# Mutating a minibinder against a Haloarcula dUTPase

The target was deoxyuridine 5'-triphosphate nucleotidohydrolase from Haloarcula.

Target sequence: MFKSGQFVADALGDLAESQVQPNGVDLTLGAVYEQVEPGRIERDGKTVGDRQEIEPNDGMYHLDRGGYIVEYADRVVIPEGHVGFLLPRSSLLRNSCMLDTAVWDAGYEGRGEGLLEVHHPIELEAGARVAQLVLADAAHEGTYEGSYQGENLQ

Starting binder: GAEELIKEVLQAAKDGDALEGLKAMFQLNSEEIKEAIRVLEENGIDEVVVRQFSKIAELVEIFNKKQQ

The predicted pose of the binder on its target:
């Protein structure tokens, strides 16, 4: 069962009214990065390659075709008994941008990150609403304890 | 039925509405989800949108498998 946008907003806290939608909440663009060093994935370890933040020009990102890491400005909390889905807003899809969707497990807290695939140049304003988080009821055997717990919080 | 839900997935894709696509796909079984993606391709939906909806379909399949 998908939860109301108000339920999601209450779980996250500190959202603007404009971010609350009937079935979810809009997340805003906090930062954009390019990966500048290779990452490494081994059977018993992983590292994420170094990245560099792209500085907006007068609050505007001008992104050419490519892959980018976006950091959402909003703190996300996935409460017990739920799972989160992060989806692109239609404005991204209608502008040939793809946002990798993910399942966010119960217990996660952080300012999330996502892969933004840009297939045609686009301008994105810092703080623009770019994704929607929805919550669904889910059975689970534990809480998120992954490498990214608490990521980007400060 | 399934035919109506597949039409909803198609309309969601035309609108670029990933949430409506997700909601409709959750009501379909695995075979019907595959048919929905095929319908998008057959109806000339933009390649980027089809790829996004395919990723959503994969998440639905993963979630359904975990829930039995």
């Amino acid at each position: 069962m998908f939860k109301s946008g108000q339920f999601v907003a209450d779980a996250l806290g500190d959202l603007a009214e404009s971010q609350v939608q009937p079935n979810g909440v809009d997340l805003t663009l906090g930062a954009v990065y390019e990966q500048v060093e290779p990452g490494r994935i081994e059977r018993d370890g992983k590292t994420v390659g170094d990245r560099q933040e792209i500085e907006p020009n007068d609050g505007m990102y001008h992104l050419d075709r490519g892959g980018y890491i976006v950091e959402y400005a909003d703190r996300v909390v996935i409460p017990e008994g739920h799972v989160g889905f992060l989806l692109p807003r239609s404005s991204l899809l209608r502008n040939s941008c793809m946002l990798d969707t993910a399942v966010w497990d119960a217990g996660y807290e952080g300012r999330g990150e996502g892969l933004l695939e840009v297939h045609h140049p686009i301008e994105l304003e810092a703080g623009a609403r770019v994704a929607q988080l929805v919550l669904a009821d889910a059975a689970h055997e534990g809480t998120y304890e992954g490498s990214y717990q608490g990521e980007n919080l400060q | 039925g399934a035919e109506e839900l597949i039409k909803e997935v198609l309309q969601a894709a035309k609108d670029g509405d990933a949430l409506e696509g997700l909601k409709a796909m959750f009501q379909l079984n695995s075979e019907e989800i595959k048919e929905a993606i095929r319908v998008l391709e057959e109806n000339g939906i933009d390649e980027v949108v089809v790829r996004q909806f395919s990723k959503i379909a994969e998440l639905v399949e993963i979630f359904n498998k975990k829930q039995q």

All structures and binding effects described here were computed, not measured.

## 1. E61I

The binder's Glu61, in helix 4, made no lasting contact with the target. E61I was predicted to leave the binder about as potent as the incumbent, the best design so far, which here was the starting one. Isoleucine found no partner either, so trading charge for hydrophobicity probably went unnoticed by the interface. The mutation was not kept.

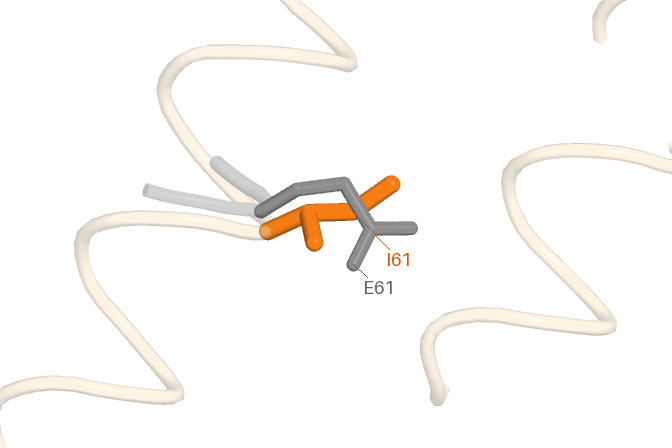
E61I, with the old side chain in gray and the new in orange; target residues, blue in these close-ups, are too distant to appear. Dashes in these pictures mark polar contacts in a single prediction; the discussion ignores those that don't recur across predictions.

## 2. G16M and Q52Y

The binder's Gly16, in the loop after helix 1, only grazed the target's Ser90 and Leu93. Its Gln52, in helix 4, lay against target Pro88, Leu93 and Met98 and hydrogen-bonded to the Leu99 backbone. For predicted binding, the pair was harmful and was dropped.

Methionine reached the target's Leu93 and Arg94. Tyrosine touched Pro88, Met98 and Thr101 but gave up Leu93 and the hydrogen bond, and the binder's Ala18, Val48 and Leu59 each lost contact with a partner. I suspected the ring was too bulky, though the two mutations were not separated.

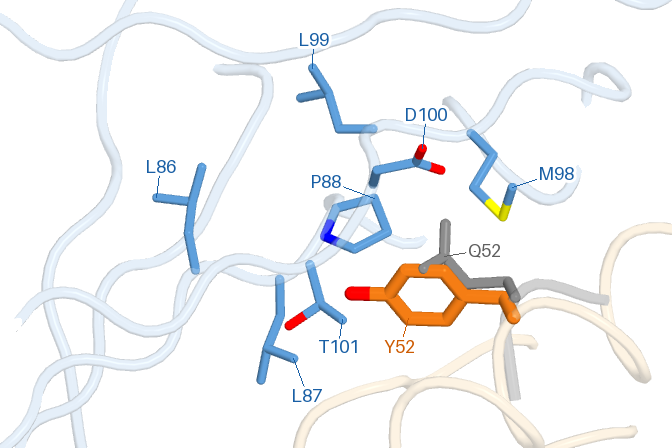
Q52Y among target residues including Pro88, Met98, Leu99 and Thr101.

## 3. Q67I

Near the end of helix 4, the binder's Gln67 hydrogen-bonded to the backbone of target Ala139. Computed affinity after Q67I stood level with the incumbent's, and the incumbent stayed. Isoleucine, with no polar group, merely brushed Ala139, suggesting that this peripheral bond was worth little.

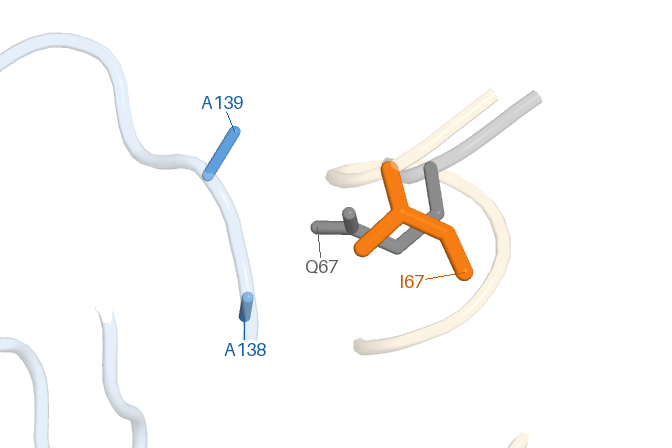
Q67I beside target Ala138 and Ala139.

## 4. I56Q

The binder's Ile56, in helix 4, rested on target Leu87. In the model, the I56Q form performed on a par with the incumbent and was not adopted. Glutamine kept the Leu87 contact, presumably through its methylenes. Nearby, binder Gln52 switched its hydrogen bond from the target's Leu99 backbone to Thr101, and binder Lys55 gained a salt bridge to target Glu117, with no apparent net benefit.

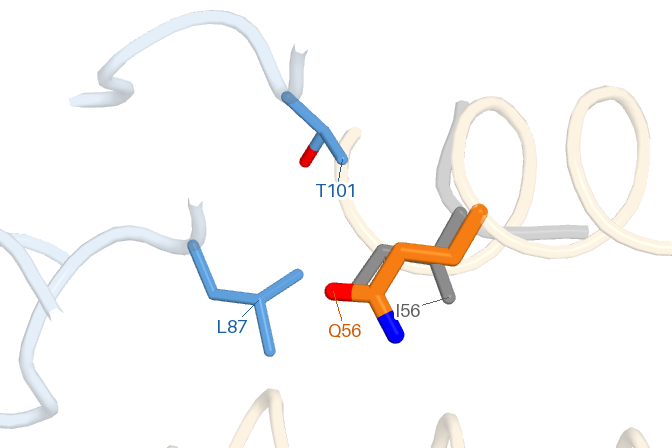
I56Q with target Leu87 and Thr101.

## 5. Q52K and K55M

Binder Gln52 held its place among target Pro88, Leu93, Met98 and Leu99. One turn along, binder Lys55 lay across target Met98 and Asp100, forming a salt bridge with the latter. This candidate's predicted binding was far weaker than the incumbent's, and it was discarded.

The new lysine reproduced the glutamine's contacts, hydrogen bond included, while methionine still touched Met98 and Asp100 but could not form the salt bridge. That loss may have mattered, as may placing a charge in the largely hydrophobic surroundings of position 52.

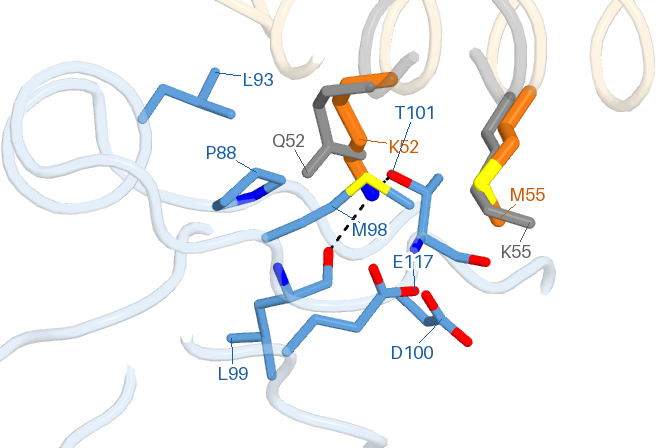
Q52K and K55M near target Pro88, Leu93, Met98, Leu99 and Asp100.

## 6. Q67M

This mutation again replaced the binder glutamine bonded to the backbone of target Ala139. Modeling suggested that the binder retained its affinity, and the incumbent was unchanged. Methionine settled against the target's Ala138 and Ala139. Polar and nonpolar contacts seemed interchangeable at this edge.

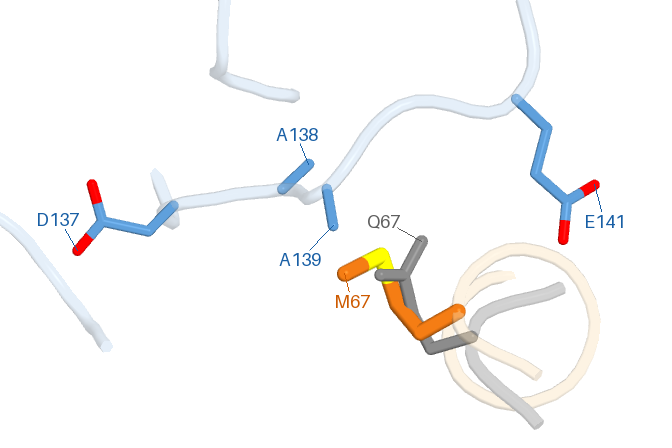
Q67M alongside target Asp137, Ala138, Ala139 and Glu141.

## 7. A18L and Q52K

The binder's Ala18, in helix 2, sat against target Leu87 and Pro88, and its Gln52 shared Pro88 while bonding to the target's Leu99 backbone. Together the mutations were predicted to render the binder far less potent than the incumbent, and neither was kept. The complex could not be modeled reliably, leaving no new contacts to interpret. Two longer side chains converging on Pro88 might have crowded it.

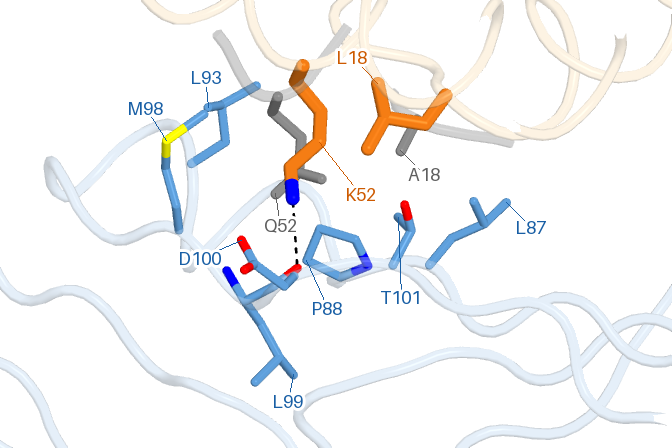
A18L and Q52K, drawn with target Leu87, Pro88, Leu93 and Met98.

## 8. Q52R

Here the only change was to binder Gln52, with its hydrophobic neighbors and its bond to the target's Leu99 backbone. For predicted binding, Q52R was severely harmful and was rejected. Again no trustworthy binding geometry emerged. Every candidate carrying tyrosine, lysine or arginine here had fared worse, so I inferred a site suited to a modest, neutral hydrogen-bond donor, although only arginine was tested alone.

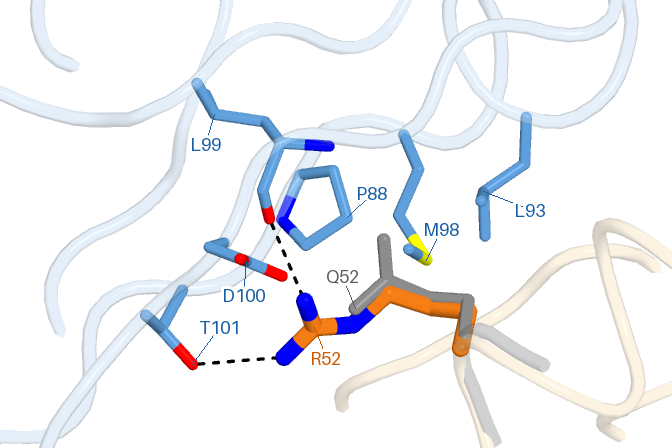
Q52R, drawn with target Pro88, Leu93, Met98 and Leu99.

## 9. A18L

This candidate altered only binder Ala18, whose methyl group met target Leu87 and Pro88. Predicted affinity after A18L fell far below the incumbent's, and alanine stayed.

Leucine touched the target's Pro88 and Leu93 but no longer Leu87. Binder Ile56 shifted from target Leu87 to Thr101, and binder Val48 lost target Ser96. The larger side chain probably wedged the surfaces out of register. This mutation could also have sufficed to explain candidate 7.

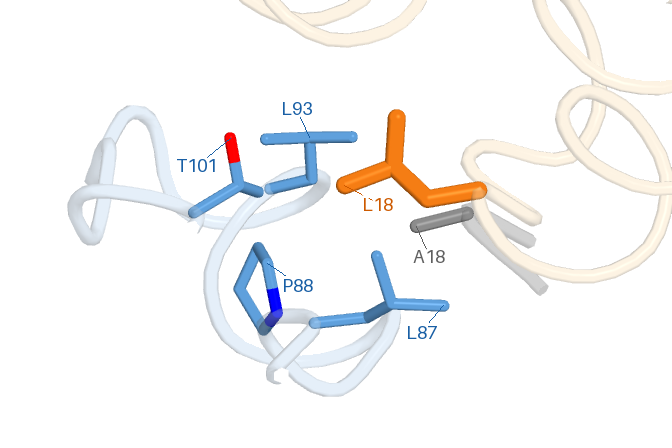
A18L with target Leu87, Pro88, Leu93 and Thr101.

## 10. G16I and K23N

Binder Gly16 had only glancing contact with target Ser90 and Leu93. Binder Lys23, in helix 2, leaned on target Phe2 and hydrogen-bonded to Asn23. The double mutant was predicted to perform worse than the incumbent and was set aside.

Isoleucine engaged the target's Ser90, Leu93 and Arg94, but the shorter asparagine lost the hydrogen bond and hardly reached Phe2. That lost reach was one plausible cause; a β-branched residue straining a glycine loop was another.

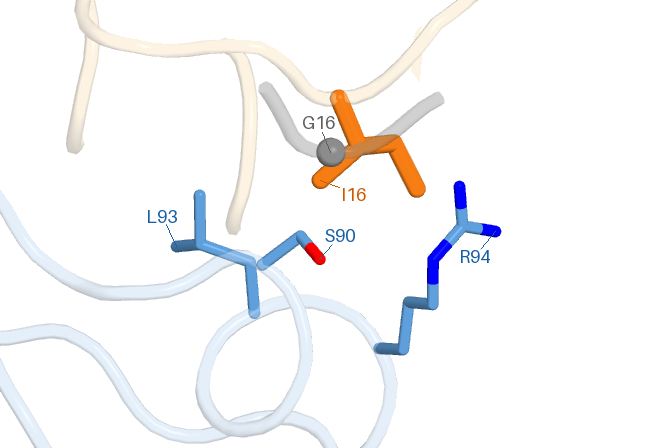
G16I next to target Ser90, Leu93 and Arg94.

## 11. G16Y

Binder Gly16, with no side chain to offer target Ser90 and Leu93, was now mutated alone. The G16Y variant's predicted binding was stronger than the incumbent's, and it became the new incumbent.

Tyrosine lay against Ser90, Leu93 and Arg94 on the target's helix. Its ring likely covered surface that glycine had left bare. Methionine and isoleucine had reached this patch too, but their accompanying mutations obscured whether they helped.

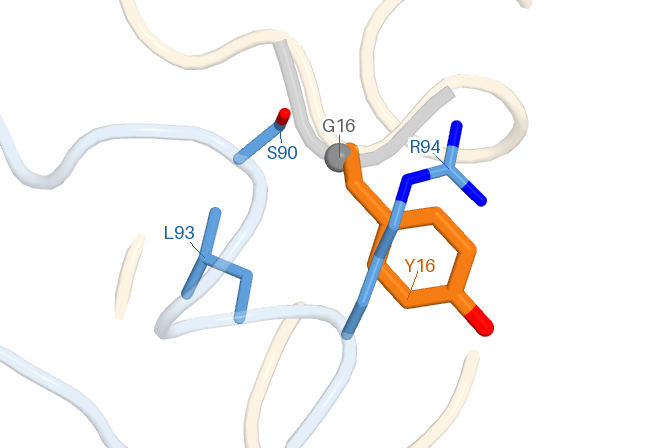
G16Y next to target Ser90, Leu93 and Arg94.

## 12. L19Y and I56Y

Binder Leu19, in helix 2, contacted target Leu87 and Val134, while binder Ile56 met Leu87 from helix 4. Modeling suggested that with both tyrosines the binder lost affinity, so neither was carried forward.

The ring at 19 added the target's Phe2 and Asn23, and the ring at 56 added Pro88, but binder Lys23 lost its hold on target Asn23, hydrogen bond included. Extra bulk in an already occupied area may have displaced a useful interaction.

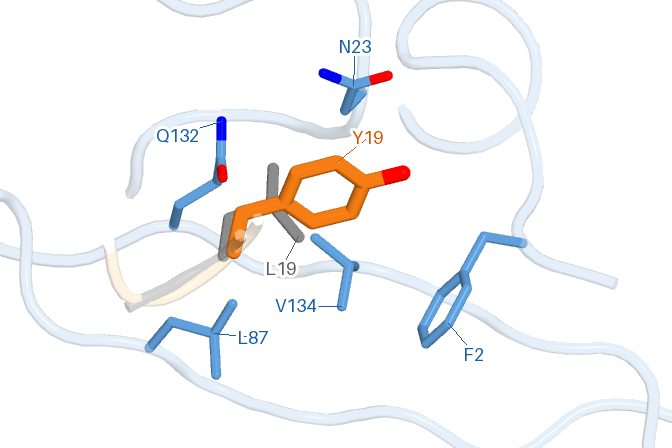
L19Y amid target Phe2, Asn23, Leu87, Gln132 and Val134.

## 13. F26M and L59N

Binder Phe26, in helix 2, rested against target Phe2 and Phe85. Binder Leu59, in helix 4, touched target Phe85, Thr101, Ala102 and Val103. The pair was predicted to make the binder more potent, and this candidate, still carrying G16Y, became the incumbent.

Methionine kept both aromatic partners. Asparagine kept Phe85, Ala102 and Val103 and hydrogen-bonded to the Thr101 backbone. Binder Ile62 gained target Val103, while binder Phe63 lost target Ala138. Satisfying a backbone group with an amide of roughly leucine's size was an attractive explanation, but the flexible methionine could equally have contributed.

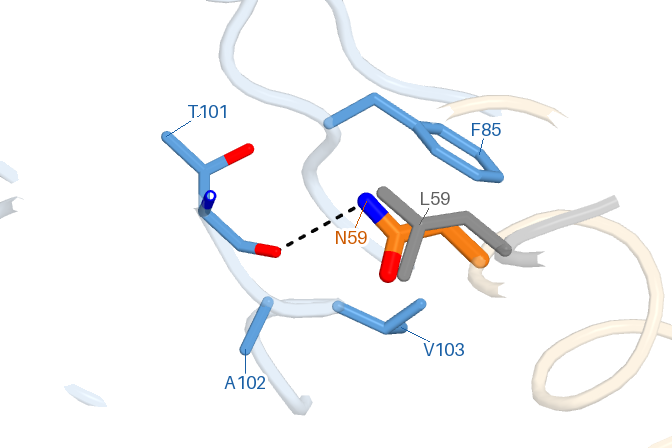
L59N with target Phe85, Thr101, Ala102 and Val103.

## 14. K65R and Q67N

In helix 4, binder Lys65 had no persistent partner, and binder Gln67 touched target Ala138 and bonded to the Ala139 backbone. For predicted binding, these mutations were inconsequential and were not retained. Arginine stayed clear of the target and asparagine preserved both interactions, as seemed reasonable for conservative changes at the margin.

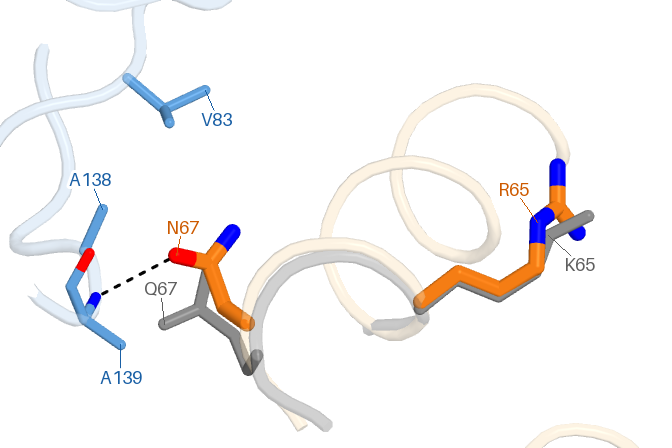
K65R and Q67N, shown with target Val83, Ala138 and Ala139.

## 15. S54A

Binder Ser54, in helix 4, did not engage the target consistently. Modeled affinity after S54A stood level with the incumbent's, so serine remained. Alanine was just as uninvolved. Binder Arg51 picked up a hydrogen bond to target His119, evidently without much effect.

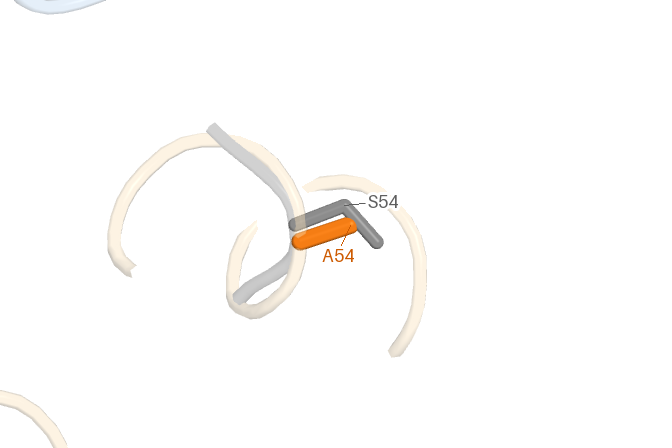
S54A, with no target residue near enough to draw.

## 16. Y16F and A18R

Binder Tyr16 covered target Ser90, Leu93 and Arg94, and binder Ala18 abutted target Leu87 and Pro88. In the prediction, this form performed far worse than the incumbent and was discarded.

Phenylalanine lost Ser90. Arginine spread across the target's Leu87, Pro88, Arg89, Ser90 and Leu93 and bonded to the Pro88 backbone. Yet the backbone hydrogen bond between binder Asp15 and target Arg94 disappeared, as did the bond from binder Lys23 to target Asn23. Given A18L, I suspected crowding at 18, perhaps worsened by a positive charge beside Arg89, although the missing hydroxyl could not be excluded.

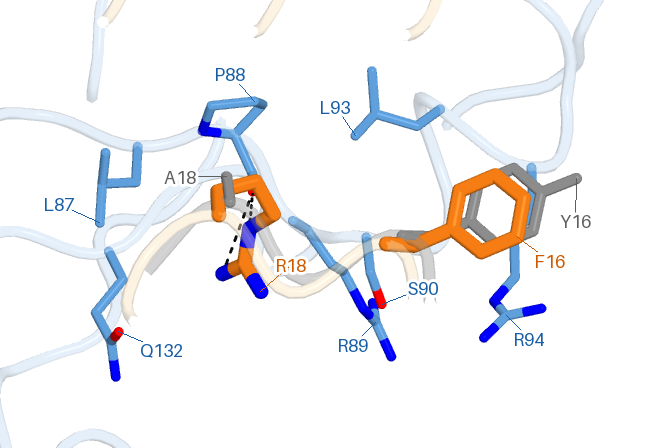
Y16F and A18R with target Leu87, Pro88, Arg89, Ser90, Leu93 and Arg94.

## 17. V48I and K55R

In helix 4, binder Val48 nestled against target Ser96, Met98 and His119. Binder Lys55 touched target Asp100, by now without a salt bridge. This variant's predicted binding was on par with the incumbent's, and the incumbent stood. Isoleucine added the target's Cys97, while arginine left Asp100 for Met98 and a hydrogen bond to the Thr101 backbone. Both positions appeared to tolerate a slightly larger residue of like chemistry.

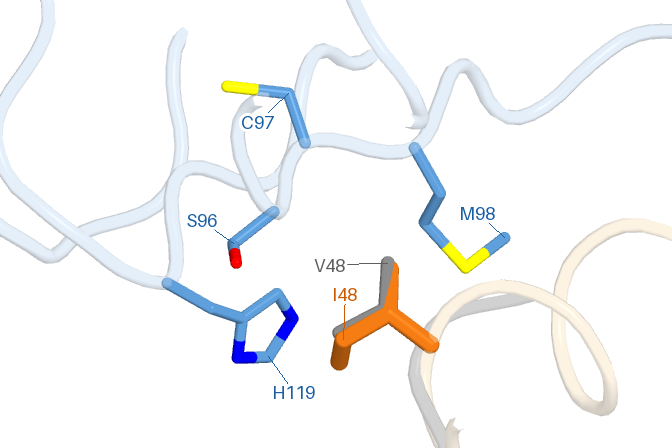
V48I against target Ser96, Cys97, Met98 and His119.

## What this target wants from a binder

The best design was candidate 13, carrying G16Y, F26M and L59N. It was predicted to bind far better than the starting design, with a confidently modeled interface.

Final binder: GAEELIKEVLQAAKDYDALEGLKAMMQLNSEEIKEAIRVLEENGIDEVVVRQFSKIAENVEIFNKKQQ

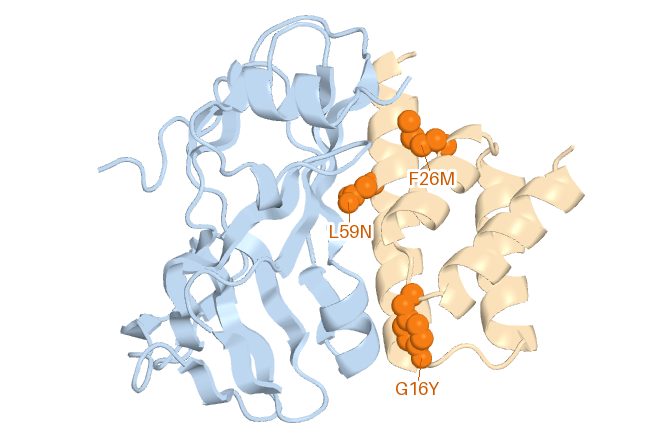
The final complex, with the target in pale blue, the binder in pale orange and the side chains that differ from the start as orange spheres.

The predictions favored a closely fitted hydrophobic center, with binder positions 18, 19, 22 and 56 around target Leu87, and 22, 26 and 63 around target Phe85. They favored tiny alanine at 18 and a tyrosine at 16 to cover the target's Ser90, Leu93 and Arg94. Neutral amides suited 52 and 59, where they bonded to the target backbone at Leu99 and Thr101, though the benefit of asparagine was seen only together with methionine at 26.

Around this center, the favored design kept a long lysine at 23 reaching target Phe2 and Asn23, a branched hydrophobic residue at 48 against target Met98, and a basic residue at 55. Binder Arg51 and Lys66 formed salt bridges to target Glu117 and Asp105, but were never varied. Changes at 54, 61, 65 and 67 made little difference.

The predictions argued most strongly against enlarging position 18 or putting a long cationic side chain at 52, and also against paired tyrosines at 19 and 56. Added contacts were no guarantee of better predicted binding, particularly when they displaced existing ones.